The target was a PadR-like family transcriptional regulator from Bacillota.

Target sequence: MGRKKALDENILTDSTYYILLALSVPKHGYAIMQEVSEKSNETVEIGPASLYTILNKLQKNNLIELIEDSTDRRKCYKLTERGKEIIIHDIERRKKMVEYGEEVLNIIKG

Starting minibinder sequence: SEEEEREIFEAAIEFLKNILDGAENPVKKGENLEEIMYEEEFEPLMSELARMGRKVGLYDEFLEVYEEAKAAREAAEAARAQ

Co-folded model of the target and the binder:
């Protein structure tokens, strides 16, 4: 298929971005969905199928991993060191996007 | 789009199959599912996959995974009750 949706580690979708940010603290899938909705001011809503599809892709690419929760028999997801590096890179990319947008704002407001 | 939903559906089905295929007996399959998702998350996920499967013409693929996952969860619950 010429449209395989491989993970692009240099450019995160909004959904992947928020999921990785939510995993700054290890948590379960339901908690991830809730935090993404809240932190995006409800502009990003992730359904269960999409969530587990993204989590599986992130795990296969070694951006997140499962760990055992010492207080619960269920496992949590957490960022790997590589996952943290990818977030840092994408935050910088988004900063540059905002800077350009602000320059344009000054033009169209004038 | 239907193409996006097909891709999400197929990836989610593959994800579930990988969890189930990670063990050979139903009790362990169910325990593996429970390690990944809370009990309350299972039925909403299955409901969403059923809807998507119907829409993209892959409902039989959904049913196969659902019946195995449901049986595995029931087996794990039964084992805990003893």
């Amino acid at each position: 298929m010429g449209r395989k949706k491989a993970l692009d580690e240099n450019i995160l979708t909004d959904s992947t971005y928020y999921i990785l940010l939510a995993l700054s603290v290890p948590k379960h899938g339901y908690a991830i969905m809730q935090e993404v909705s809240e932190k995006s001011n409800e502009t990003v809503e992730i359904g269960p199928a999409s969530l587990y599809t993204i989590l599986n892709k992130l795990q296969k690419n070694n951006l997140i991993e499962l760990i055992e929760d010492s207080t619960d028999r269920r496992k949590c997801y957490k960022l790997t060191e590589r996952g943290k590096e990818i977030i840092i890179h994408d935050i910088e990319r988004r900063k540059k996007m905002v800077e350009y947008g602000e320059e344009v704002l000054n033009i169209i407001k004038g | 789009s239907e193409e996006e939903e097909r891709e999400i559906f197929e990836a989610a089905i593959e994800f579930l199959k990988n969890i189930l295929d990670g063990a050979e007996n139903p009790v362990k399959k169910g325990e593996n599912l429970e390690e990944i998702m809370y009990e309350e998350e299972f039925e909403p996920l299955m409901s969403e996959l059923a809807r998507m499967g119907r829409k993209v013409g892959l409902y039989d693929e959904f049913l196969e995974v659902y019946e195995e996952a449901k049986a595995a969860r029931e087996a794990a619950e039964a084992a805990r009750a003893q």

All structures and outcomes described here were computed predictions, and none was measured in a laboratory.

## Round 1: L45F

L45F, in the binder's third helix, left predicted affinity about unchanged and was not kept. Leucine lay against target Pro48 and Ala49, and the larger phenylalanine also reached Tyr52. Binder Ile8, however, lost a backbone hydrogen bond to target Thr53, possibly offsetting the added packing.

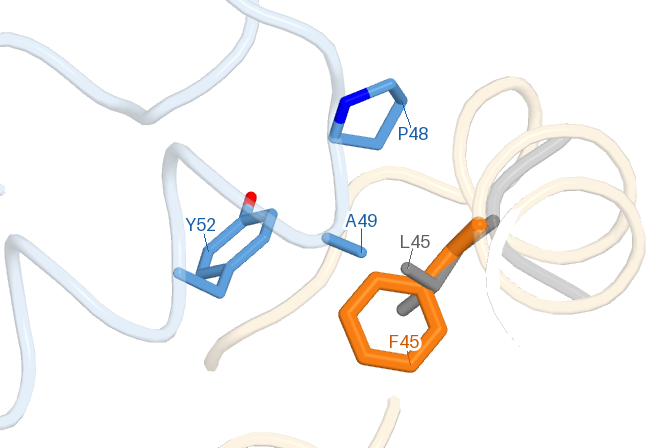
L45F is shown with the old side chain in gray, the new one in orange, and target Pro48, Ala49 and Tyr52 in blue. Each close-up shows one of several predicted models, with close polar atoms joined by dashes; the text follows the consensus of the predictions, so the two can differ.

## Round 2: E40K

With E40K, also in the third helix, predicted affinity rose, and this design became the parent. Glutamate had made no lasting contact, whereas lysine rested against target Tyr30, an aromatic partner suited to its long, cationic side chain. Binder Glu41 also reached target Gly29. These gains apparently outweighed lost polar contacts with target His28, Thr53 and Lys75.

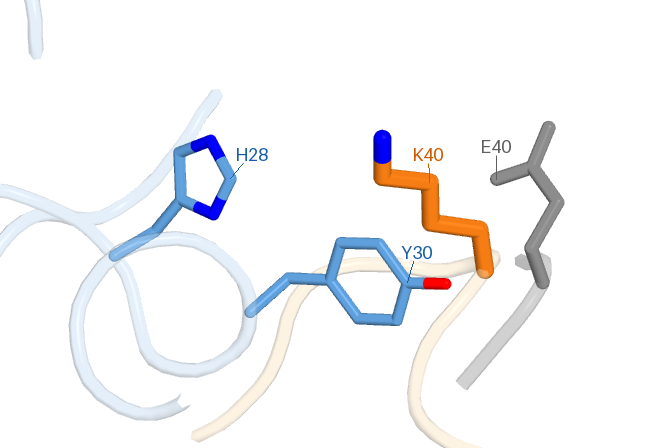
E40K is shown with target His28 and Tyr30.

## Round 3: E35L and Y38F

Combining E35L in the second helix with Y38F in the following loop was computed to be unfavorable, and the parent was retained. Binder Glu35 and Tyr38 had contacted target Lys75 and Arg74, respectively. The variant could not be placed reliably, perhaps because it removed polar groups facing a charged loop.

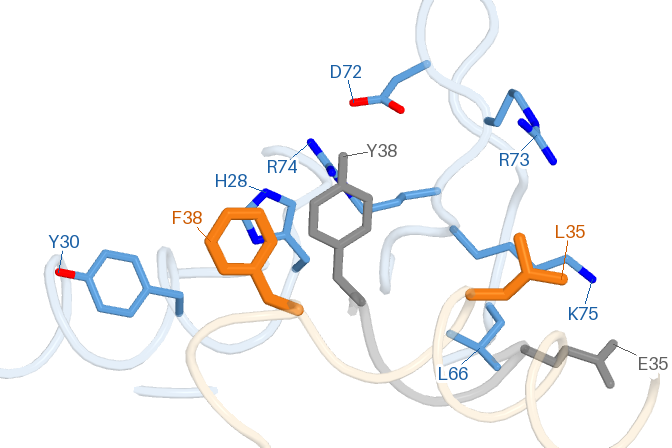
Y38F and E35L are shown with nearby target residues, including Asp72, Arg73, Arg74 and Lys75.

## Round 4: S1G

Predicted affinity fell with S1G, at the binder's amino terminus, and the substitution was dropped. Neither residue engaged the target consistently. Binder Glu35 regained its salt bridge to target Lys75 while binder Glu41 left target Gly29, but these remote shifts did not explain the decline.

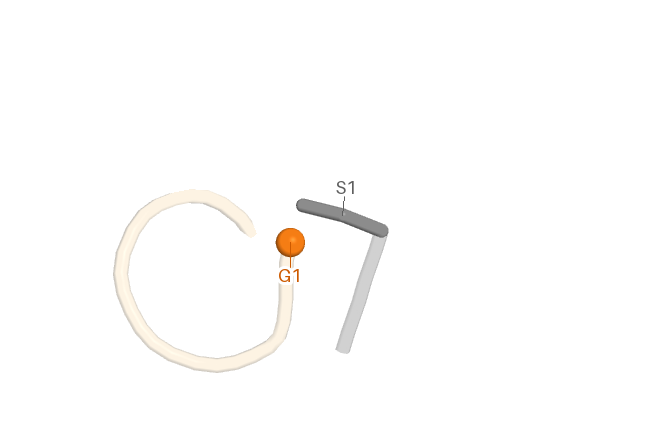
S1G is shown with no target residue near enough to draw.

## Round 5: P44A

P44A, in the third helix, raised predicted affinity sharply and was carried forward. Both residues only grazed target Pro48, so the benefit may have come from replacing proline, which distorts helices. Binder Glu35, Ile36 and Tyr38 gained contacts with target Lys75, Tyr52 and Asp72, respectively, although binder Glu41 lost those with target Gly29 and Tyr52.

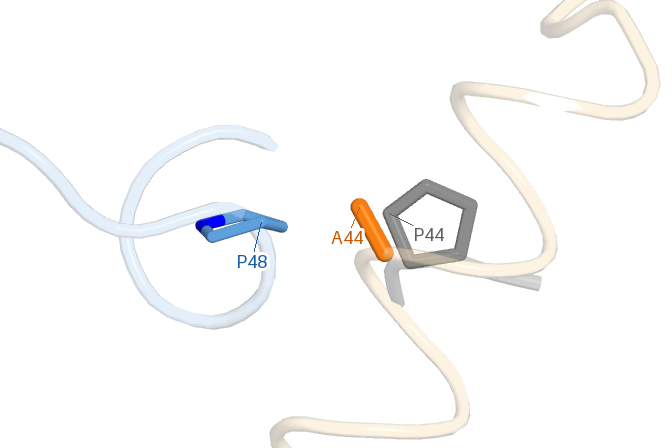
P44A is shown beside target Pro48.

## Round 6: E7W and Y38Q

E7W in the first helix, together with the loop substitution Y38Q, made binding less likely by the model, and neither was kept. Glu7 had only brushed target Arg3, whereas tryptophan lay against target Thr53. Glutamine still met target Arg74 but lacked tyrosine's hydrogen bonds to Asp72 and the Arg73 backbone, a plausible cost that could not be separated from E7W.

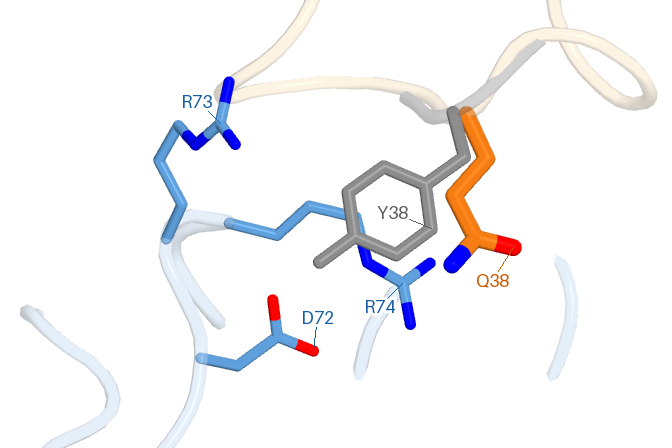
Y38Q is shown with target Asp72, Arg73 and Arg74.

## Round 7: I36Y

In the second helix, I36Y was computed to be unfavorable and was discarded. Isoleucine's packing against target Tyr52 gave way to a backbone hydrogen bond, while the new ring lay against target Leu66 and Lys75. Binder Tyr38 lost contacts with target Asp72 and Arg73, suggesting that the added bulk disturbed the adjoining loop.

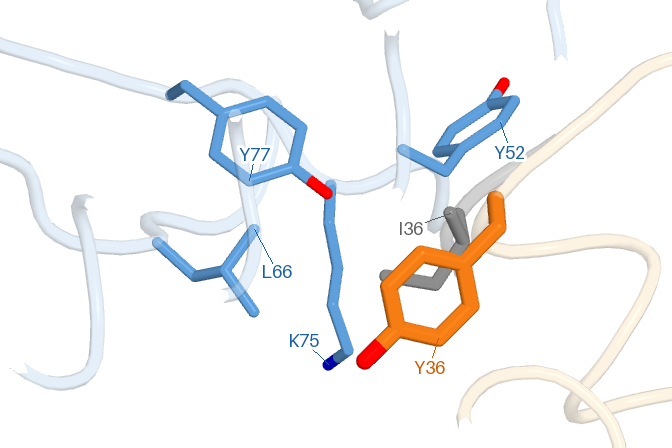
I36Y is shown with target Tyr52, Leu66, Lys75 and Tyr77.

## Round 8: L49Y

Predicted affinity fell steeply with L49Y, in the third helix, so the parent stood. Binder Leu49 had made only marginal contact with target Ala49, and the variant had no dependable modelled placement. A larger, more polar ring may have upset the binder's own packing.

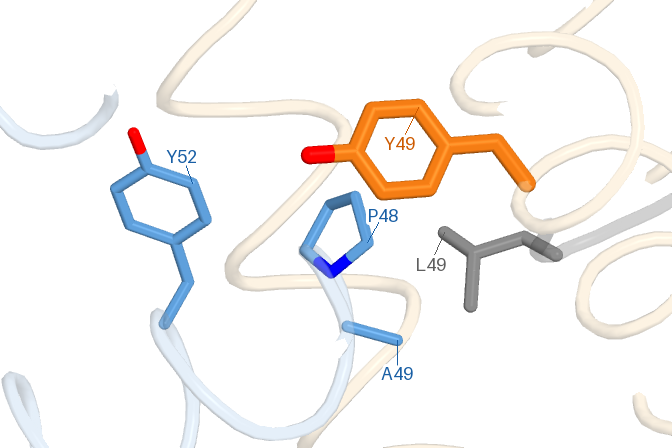
L49Y is shown with target Pro48, Ala49 and Tyr52.

## Round 9: E14Q and Y38D

E14Q in the first helix and Y38D in the loop were together computed to be favorable, and both entered the parent. Binder position 14 had no persistent contact before or after. Aspartate exchanged tyrosine's hydrogen bonds to target Asp72 and Arg73 for a salt bridge with Arg74, and binder Leu45 reached target Tyr52. Charge pairing was a plausible cause, although neither substitution was tested alone.

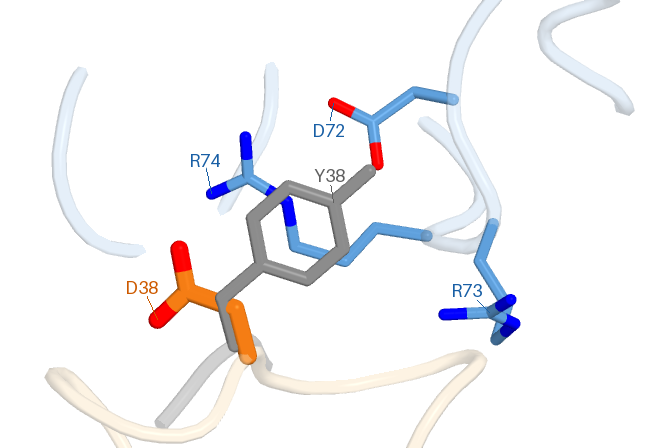
Y38D is shown with target Asp72, Arg73 and Arg74.

## Round 10: A12N

A12N, in the first helix, lowered predicted affinity and was not adopted. Asparagine kept alanine's packing against target Ala49 and added hydrogen bonds to that residue's backbone and to Thr53. Binder Ala11 lost contact with Thr53, however, and the new bonds may not have repaid the cost of burying a larger, polar group.

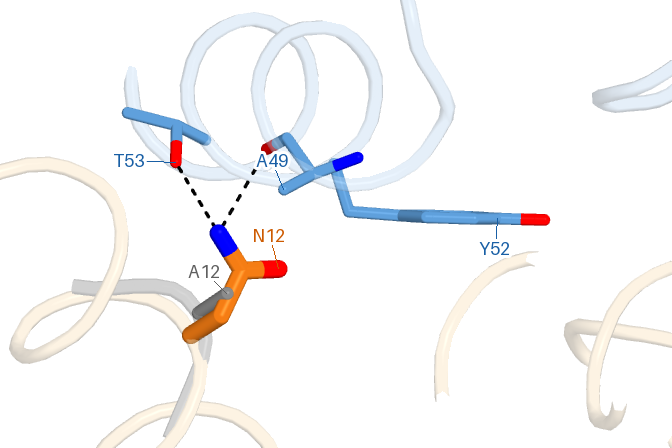
A12N is shown with target Ala49, Tyr52 and Thr53.

## Round 11: F15K and I36N

With F15K in the first helix and I36N in the second, the design was much less likely to bind, by the model, and was set aside. Lysine retained phenylalanine's contacts with target Tyr52 and Asn56. Asparagine abandoned Tyr52 and hydrogen-bonded to target Tyr77 and the Lys75 backbone. Both substitutions removed hydrophobic surface around Tyr52, so either could have been responsible.

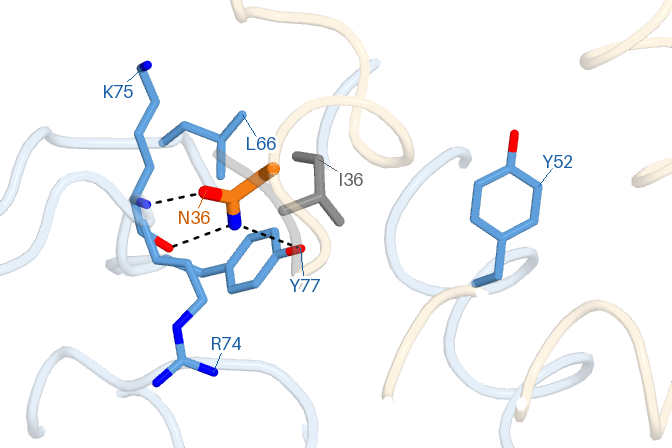
I36N is shown with target Tyr52, Leu66, Arg74, Lys75 and Tyr77.

## Round 12: I36Y

On the current parent, I36Y caused a large fall in predicted affinity and was rejected. Packing against target Tyr52 again gave way to backbone hydrogen bonding. Binder Glu34 and Asp38 also lost their salt bridges to target Arg73 and Arg74, which may explain why the penalty exceeded that in round 7.

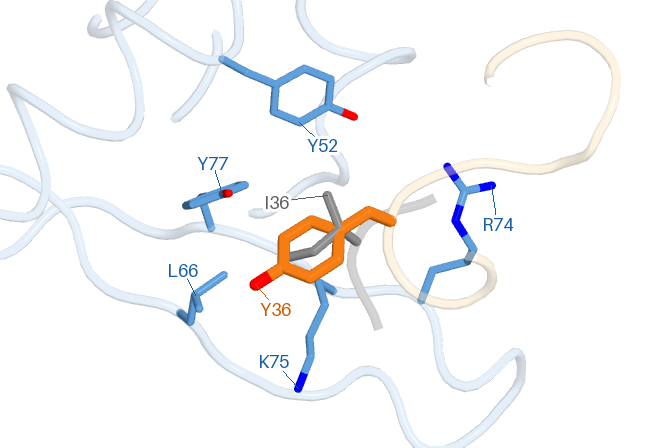
I36Y is shown among target Tyr52, Leu66, Arg74, Lys75 and Tyr77.

## Round 13: L45F

On the current parent, L45F was computed to be strongly unfavorable and was dropped. Both side chains contacted target Pro48, Ala49 and Tyr52, so the contacts gave no clear explanation. Unlike in round 1, leucine already reached Tyr52, and the ring may have added only bulk.

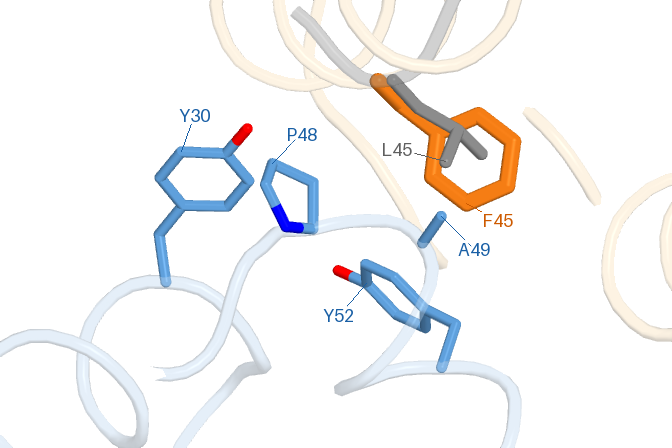
L45F is shown with target Tyr30, Pro48, Ala49 and Tyr52.

## Round 14: I19K and D38F

Pairing I19K in the first helix with D38F in the loop greatly reduced predicted affinity, leaving the parent in place. Phenylalanine touched target Arg74 but could not keep the salt bridge, and binder Ile36 and Leu45 lost contact with target Tyr52. Neither residue at binder position 19 steadily met the target, but lysine could also have done harm by destabilizing the fold.

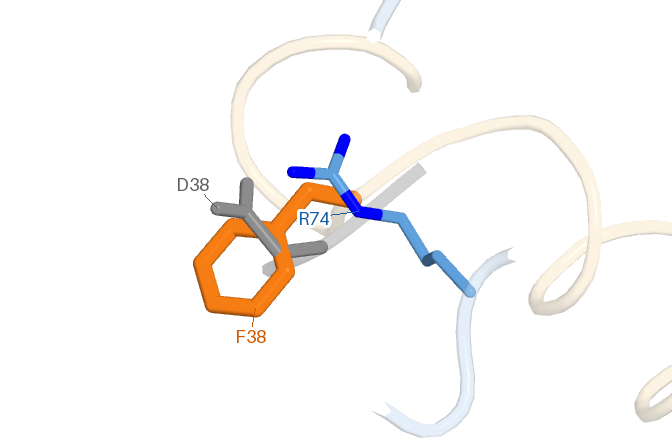
D38F is shown beside target Arg74.

## Round 15: I8M and E41M

I8M and E41M, in the first and third helices, made binding far less likely by the model and were discarded. Binder Met8 preserved isoleucine's contacts with target Ala49 and Ser50. Binder Met41 extended beyond target Tyr30 to Met33, Pro48 and Tyr52 but forfeited glutamate's salt bridge to Arg74. Broader packing may not have replaced that charge pair, although I8M could have contributed.

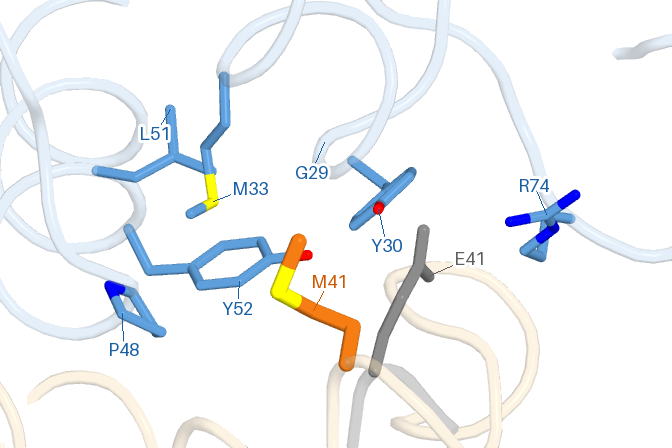
E41M is shown with surrounding target residues, including Tyr30, Met33, Pro48, Tyr52 and Arg74.

## Round 16: R80Q

Predicted affinity fell with R80Q, in the fourth helix, so arginine was retained. Glutamine replaced a close approach between like charges with a hydrogen bond to target Arg73. That exchange would ordinarily be expected to help, and the contacts left the result unexplained.

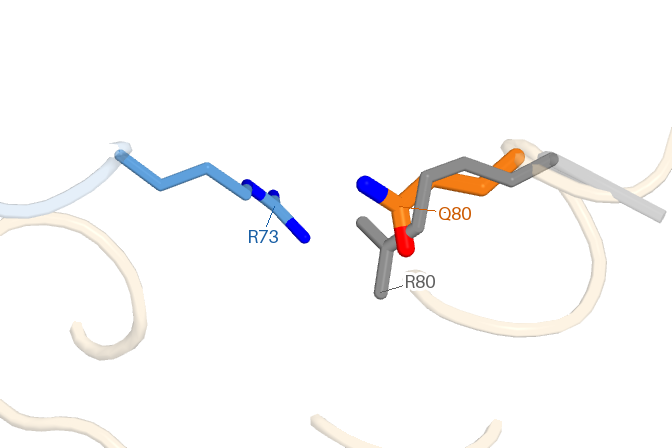
R80Q is shown beside target Arg73.

## Round 17: A44M

A44M, in the third helix, was computed to be roughly neutral and was not carried forward. Methionine lay against target Tyr30 and Pro48, whereas alanine had scarcely reached Pro48. The lack of benefit supported the inference that removing proline mattered more here than adding contact.

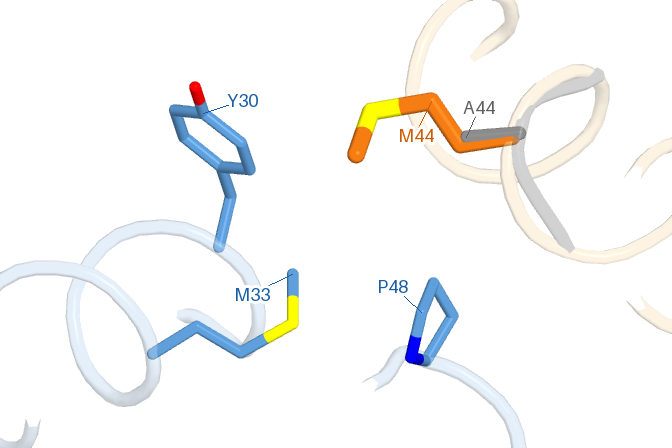
A44M is shown with target Tyr30, Met33 and Pro48.

## Round 18: D38E and E41V

Together, D38E in the loop and E41V in the third helix lowered predicted affinity, and neither was kept. Binder Glu38 preserved the salt bridge to target Arg74. Valine contacted target Tyr30 and Tyr52 but lost the bridge that binder Glu41 had made to Arg74. This echoed round 15, although the longer side chain at position 38 may also have mattered.

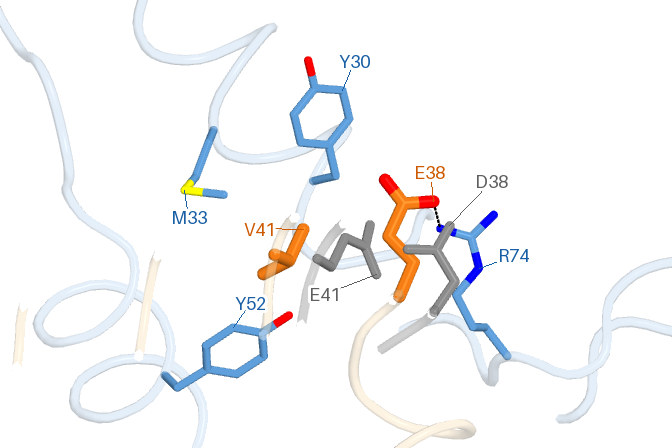
E41V and D38E are shown with target Tyr30, Met33, Tyr52 and Arg74.

## Final design

The best design came from round 9 and carried E14Q, Y38D, E40K and P44A. Its predicted affinity was far above that of the start, and its interface was modelled with confidence.

Final sequence: SEEEEREIFEAAIQFLKNILDGAENPVKKGENLEEIMDEKEFEALMSELARMGRKVGLYDEFLEVYEEAKAAREAAEAARAQ

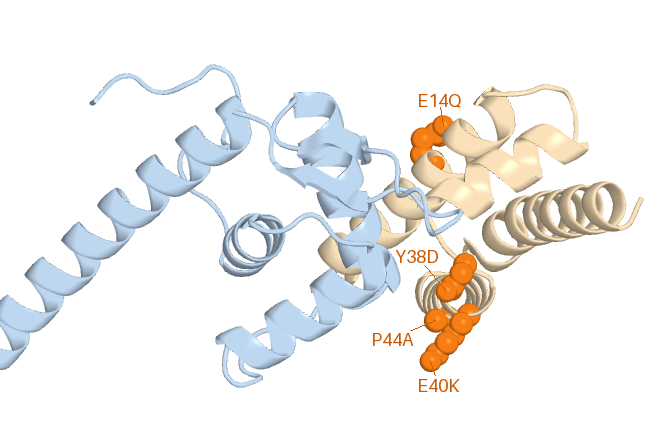
The final complex is shown with the target in pale blue, the binder in pale orange, and side chains that differ from the start as orange spheres.

## What the predictions favored

The predictions favored hydrophobic side chains around target Tyr52, supplied by binder Phe15, Ile36, Met37 and Leu45. Aliphatic residues suited positions 36 and 45, where aromatic replacements were neutral at best. Binder Ile8, Ala11 and Ala12 covered target Ala49, Ser50 and Thr53, with small, nonpolar alanine preferred to asparagine at position 12. Binder Glu48 added a hydrogen bond to the target's Ala49 backbone.

Opposite the target's basic loop, the predictions favored acidic residues. Binder Glu34 paired with target Arg73, binder Glu35 with target Lys75, and binder Asp38 and Glu41 with target Arg74, although none of these positions was varied alone. In the binder's third helix, lysine was preferred to glutamate at position 40, and a helix-forming residue to proline at position 44.

The results argued against tyrosine at binder positions 36 and 49 and, more tentatively, against polar replacements for Phe15, Ile19 or Ile36. Extra packing or hydrogen bonding was not by itself a sign of higher predicted affinity, particularly when it came at the cost of a salt bridge to target Arg74.